A binder at this site had to cover a patch of greasy side chains while also accommodating the charges and exposed backbone around its rim. The target was a pyridoxamine 5'-phosphate oxidase N-terminal domain-containing protein from Candidatus Woesebacteria. All structures and effects on binding described here were predicted by computer, not measured in a laboratory.

Target sequence: MGDLNKLAKEVIKKNQYLALSTVRADGKPWTCILAYIFDDNYNFYYVSLPTSEHSKHIEKSKNVSFAIYDSTQGFGLGAGLQVEAEAEKLNEEKIPEISKMYFERKYPYGNISNDFTVGLKKMIESGVYFFYKLTPIHIWINDPNVDTDRRVEVFAK

Starting minibinder, 67 residues: NKKKSRLEQLQEEAVEAFQAFLRAMRELERSEDGGDDPELKEEVSRLFEKVLKIAEMALEEKEKLKQ

The two are predicted to dock like this:
Amino acid sequence: MGDLNKLAKEVIKKNQYLALSTVRADGKPWTCILAYIFDDNYNFYYVSLPTSEHSKHIEKSKNVSFAIYDSTQGFGLGAGLQVEAEAEKLNEEKIPEISKMYFERKYPYGNISNDFTVGLKKMIESGVYFFYKLTPIHIWINDPNVDTDRRVEVFAK
Amino acid sequence: NKKKSRLEQLQEEAVEAFQAFLRAMRELERSEDGGDDPELKEEVSRLFEKVLKIAEMALEEKEKLKQ
């Protein structure tokens, strides 16, 4: 038996991308892949254009879900997170704080290059790209030690 | 159908420039030279400078509108 809260923290720390599901205007799902960061309270953040499909969906419906998992793990070895969340575009006053976290994170699959960092910072400052926040409502993890596909809520109050 | 502002036009141009830069970086990284093709390196550098120029113009326009 493992501490599933600890396992969930490891999944978050060891991964770099999440799959975000948003709801289209007609109710159909949309999925995109985003690089993420997180804070000490395990809120998540990413960078996107406000004109992207998922950004337009969020403007009309902030209720989203996302998954984090390591697709390189062998059969039966991996854990993944399923998250119910609310999404919001952050205002310019949040840029210094979130930018520091975004560009200083030690990404597990490789850090952001210097030219990409300089370019993206400029794009954010110019109001082209925005930071978005994903605030979890519920987080579940699959328990790798059981034979059934059961999800267990983690970080529950 | 409303006309786009100068800021919006610059921001759209900045998106196009940034995406072209990213495509060029990926092409260079995938090249048979292992990232050392001098023509691709020069193209990446040229596109990066374009990104910086357009983004700065957009930032200046954005700051002007706050006054």

The binder's first helix laid A14, V15, F18 and L22 over the patch, which included target L49, F116, L120, M123 and Y129, with binder Q11 and F21 at either side. Its second helix met the target's charged D115, K122 and E92. Each mutant was compared with the baseline, the best design up to that point.

The S45->A mutant ranked about the same as the starting design, which remained the baseline. Neither serine nor alanine at this second-helix position made steady contact with the target, so the hydroxyl apparently contributed little.

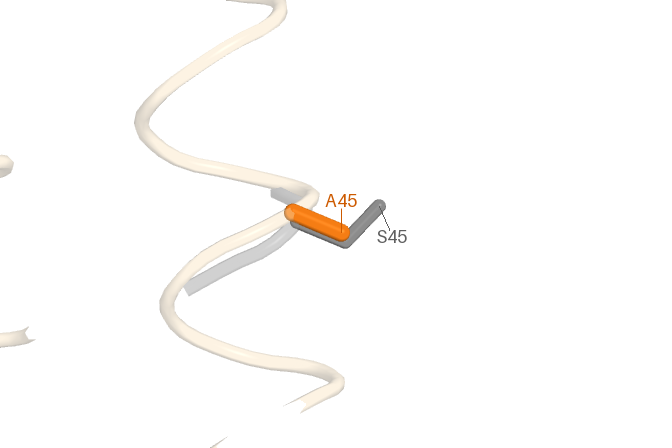
Binder S45->A, with the old side chain gray and the new one orange; target residues, blue in close-ups, are too distant to appear here. Throughout, dashed lines are the polar contacts of just the one model drawn; the text follows the consensus of the predictions, so the two can differ.

Changing V51->I and K66->Q together ranked far worse, and both were dropped. In the second helix, V51 had grazed target M123 and K66 had formed a salt bridge with target E92. The mutant could not be placed reliably on the target, so its contacts could not show whether added bulk or lost charge was responsible.

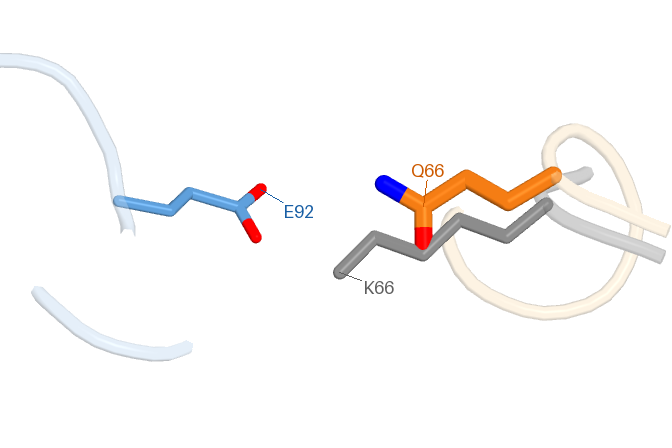
Binder K66->Q beside target E92.

With L47->A, the ranking was essentially unchanged and the baseline stood. This second-helix position had no lasting contact with the target before or after, which probably explained why a much smaller side chain was tolerated.

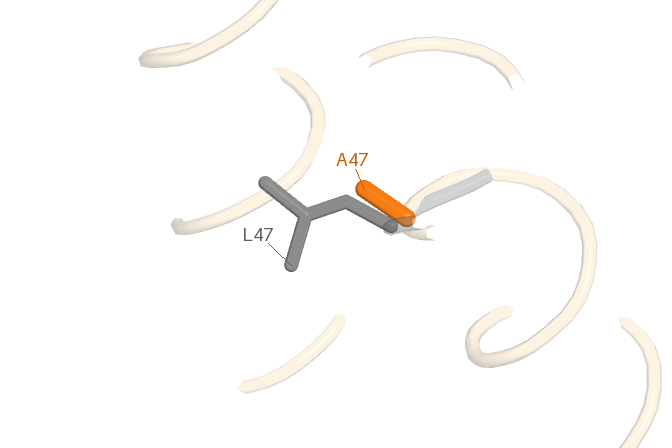
Binder L47->A, with no target residue near enough to draw.

The pair L59->I and K62->R ranked better and became the baseline. On the second helix, L59 had rested against target S126, whereas isoleucine reached E125 as well. Arginine preserved the lysine's salt bridge to target E92, hydrogen bond to the E125 backbone and contact with S126, and also touched G127. Its broad guanidinium group may suit bridging a carboxylate and a backbone carbonyl, though neither change was tested alone. The gain came despite the loss of a hydrogen bond between the binder's A55 backbone and target S126.

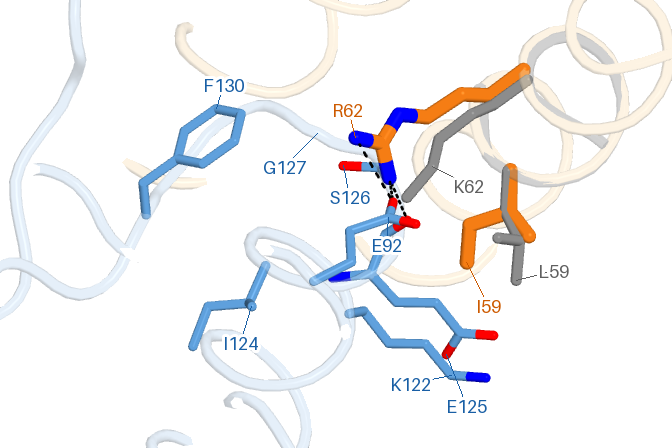
Binder K62->R and L59->I among target E92, K122, E125, S126 and G127.

A mutant carrying V15->L and E27->A ranked better, and both first-helix changes were carried forward. Valine had touched target L49 and V128; the longer leucine extended to Y129 too, while binder L52 gained contact with target K122. Position 27 stayed clear of the target. Fuller coverage of the hydrophobic patch was the likelier explanation, but the two effects were not separated.

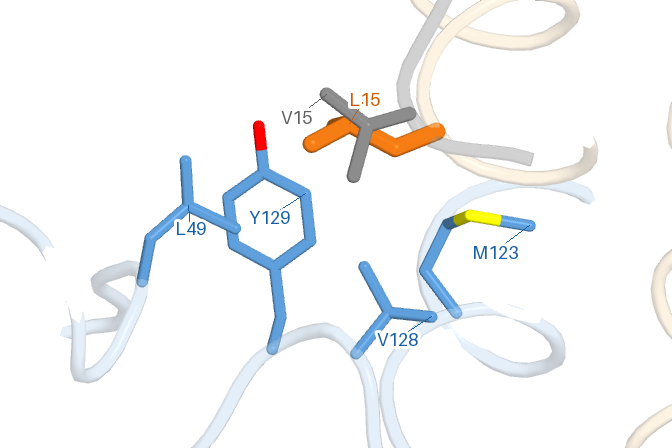
Binder V15->L with target L49, M123, V128 and Y129.

On its own, F21->L ranked worse and was not kept. The first-helix phenylalanine had lain against target D115, while leucine found no steady partner. The ring's length and flat surface seemed necessary to reach this edge of the site.

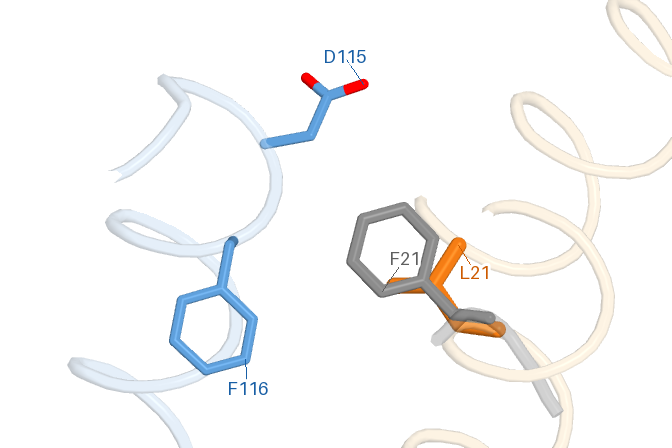
Binder F21->L near target D115 and F116.

Combining Q11->N with L15->M ranked far worse, leaving the baseline in place. Asparagine, a methylene shorter than glutamine, still touched target V128 but lost the hydrogen bond to the S126 backbone. Methionine retained target L49 and V128 but gave up Y129, and binder L52 parted from target K122. Either the polar loss or the poorer packing could have driven the decline.

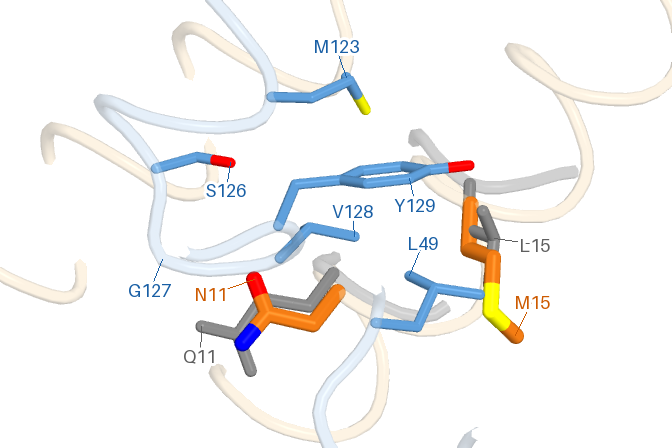
Binder L15->M and Q11->N with target L49, S126, V128 and Y129.

The changes F21->Q and R62->Q ranked worse together and were discarded. Q21 only brushed target D115, which also lost its contact with binder F48. The shorter, neutral Q62 stayed against target S126 but made neither the E92 salt bridge nor the hydrogen bond to the E125 backbone. With both ends of the interface affected, the cost could not be assigned to either change.

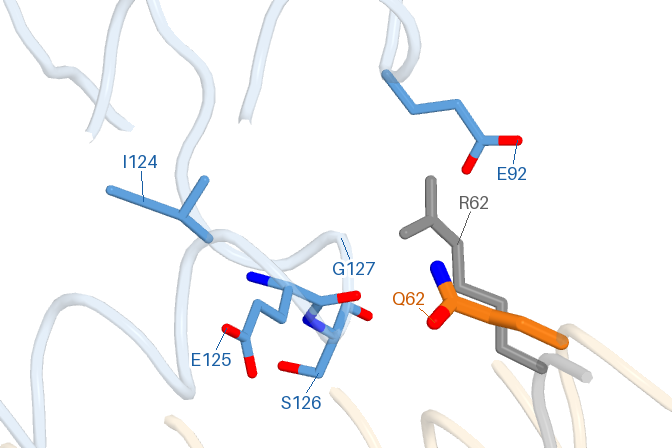
Binder R62->Q facing target E92 and I124 through G127.

The single change F18->L ranked far worse, so phenylalanine stayed. Its ring had sat at the center of the patch, against target F116, G119, L120, M123 and Y129; leucine held only M123 and Y129. Binder F21 and L22 also came away from target D115 and F116, respectively, and new contacts from binder L52, A58 and I59 did not compensate. Glycine leaves a hollow on a helix surface, and the ring probably filled the one at target G119 better.

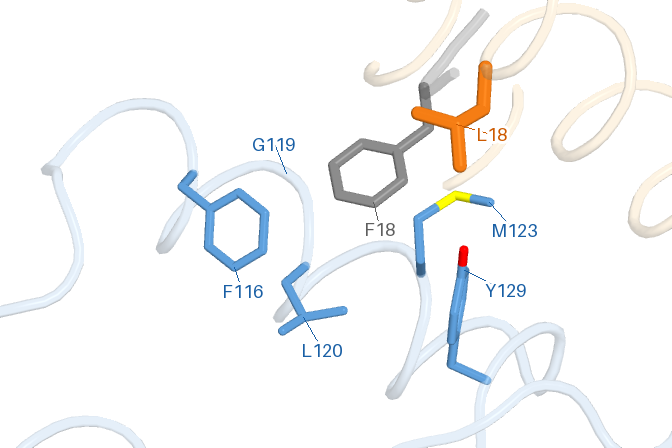
Binder F18->L amid target F116, G119, L120, M123 and Y129.

After E56->A, the design ranked level with the baseline, which was retained. The second-helix glutamate had formed a salt bridge with target K122, and alanine made no steady contact. Exposed ion pairs compete with water, so this one may have offered little net benefit.

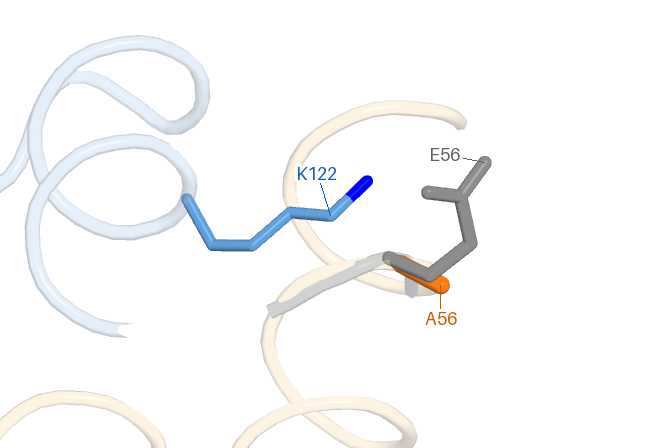
Binder E56->A next to target K122.

Q11->V paired with F48->Y ranked far worse and was set aside. Valine maintained contact with target V128, but its side chain could not hydrogen-bond to the S126 backbone. On the second helix, F48 had touched target D115 and V118, whereas tyrosine met only V118. The added hydroxyl may have fitted poorly, although its effect was not isolated.

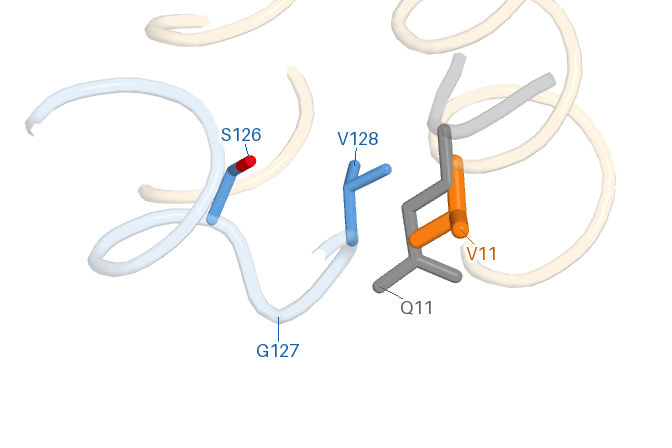
Binder Q11->V with target S126, G127 and V128.

When Q11->V was combined with L15->A, the mutant ranked far worse and the baseline held. The hydrogen bond to the target's S126 backbone was again missing. Alanine scarcely reached target L49 and V128 and no longer met Y129, presumably leaving that hydrophobic surface poorly covered. A new hydrogen bond from binder Q19 to target Y129 was not enough to offset these losses.

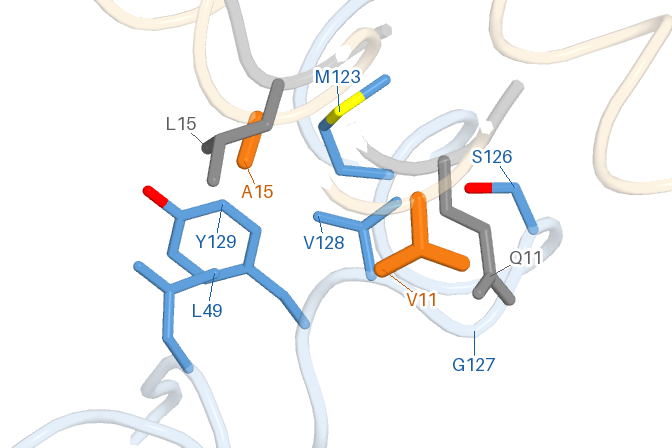
Binder Q11->V and L15->A near target L49, S126, V128 and Y129.

The double mutant F18->L and L22->V ranked far worse and was not adopted. L18 again kept only target M123 and Y129, the short V22 failed to reach target F116, and binder F21 lost target D115. Binder L52 and I59 picked up target V118 and K122, respectively. Since F18->L alone had produced much the same picture, this said little about position 22.

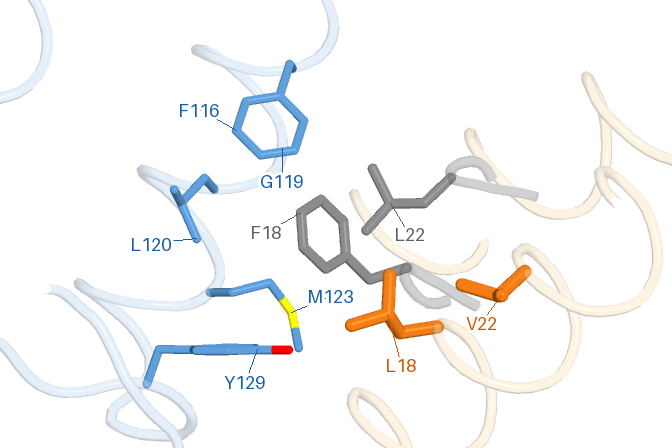
Binder F18->L and L22->V against target F116, G119, L120, M123 and Y129.

Introducing F48->H and K66->I gave a design that ranked worse, and neither was kept. Histidine preserved the contacts with target D115 and V118, and binder L52 also reached V118. Isoleucine, however, merely skimmed target E92, where lysine had made a salt bridge. Losing that charge pair was a plausible cause, but the more polar ring at position 48 could also have contributed.

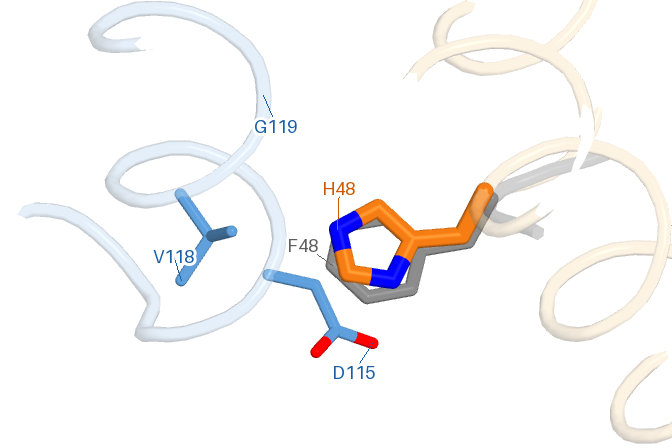
Binder F48->H beside target D115, V118 and G119.

By itself, F48->L ranked better and became the baseline. Leucine stayed against target D115 and released V118, which binder L52 took up. On the first helix, L15 gained target M123, and F21 replaced F18 in touching target F116. The smaller, still nonpolar side chain may have let both helices settle more snugly onto the target.

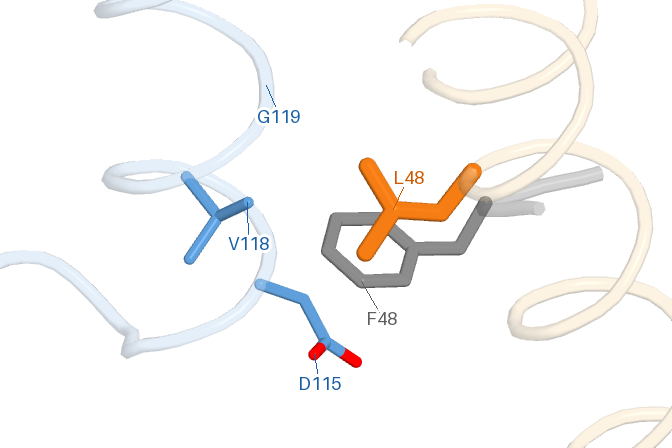
Binder F48->L beside target D115, V118 and G119.

Against this baseline, Q11->V alone ranked worse and was dropped. Contact with target V128 survived, but the hydrogen bond to the S126 backbone did not. Binder R62 bonded to that backbone instead, abandoning target E92 and the E125 backbone, and binder L15 lost target M123. Added contacts from binder M25 to target F116 and binder L48 to target V118 did not make up the difference. The glutamine's amide apparently helped hold this end of the interface in position.

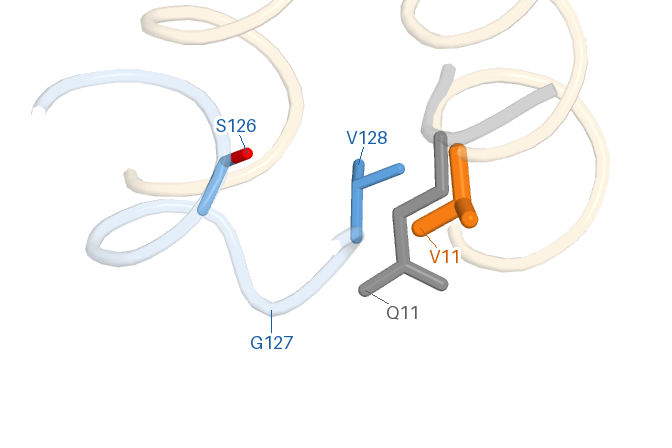
Binder Q11->V alongside target S126, G127 and V128.

Together, Q11->L and A55->L ranked worse, so the baseline was unchanged. L11 touched target V128 without bonding to the S126 backbone, which binder R62 again engaged. On the second helix, L55 added target M123 to alanine's contact with K122, and binder M25 and L48 gained target F116 and V118. Meanwhile, binder A14 lost target M123, and binder I59 lost target E125 and S126. The bulkier residue at 55 may have displaced its neighbors, though losing glutamine could have sufficed.

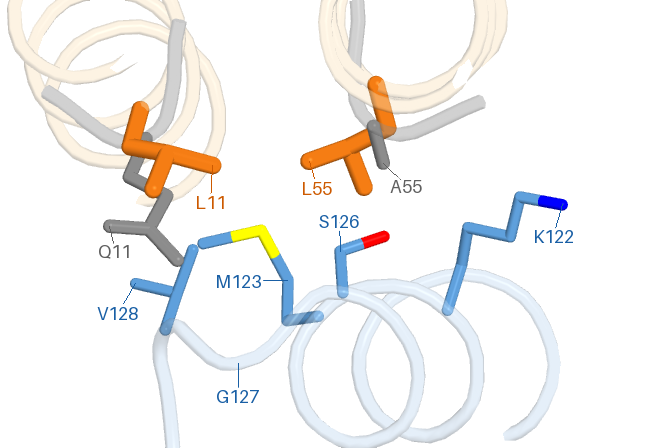
Binder A55->L and Q11->L with target K122, M123, S126, G127 and V128.

The best design overall carried V15->L, E27->A, F48->L, L59->I and K62->R. It ranked far better than the starting design, and its interface was predicted with confidence.

Final sequence: NKKKSRLEQLQEEALEAFQAFLRAMRALERSEDGGDDPELKEEVSRLLEKVLKIAEMAIEEREKLKQ

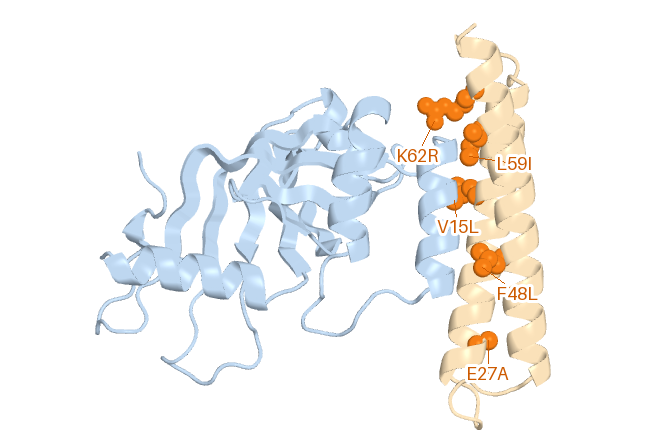
The whole final complex, with the target pale blue, the binder pale orange and side chains that differ from the start as orange spheres.

The predictions favored a hydrophobic center with long polar side chains at its edge. On the binder's first helix, that meant phenylalanine at 18 over target G119, L120, M123 and Y129, phenylalanine at 21 against target D115 and F116, and glutamine at 11 reaching the target's S126 backbone. Leucine at 15 suited the surface around target L49 and V128, although it was only assessed in paired changes.

On the second helix, the predictions preferred leucine to phenylalanine at 48. Paired changes also supported isoleucine at 59, arginine at 62 between target E92 and the E125 backbone, and keeping lysine at 66 near that same carboxylate. Binder positions 45, 47 and 56 accepted alanine with little predicted effect. The changes to avoid were shrinking the rings at 18 or 21, giving up the hydrogen bond at 11 and, less certainly, trimming position 15 or removing the positive charges facing target E92.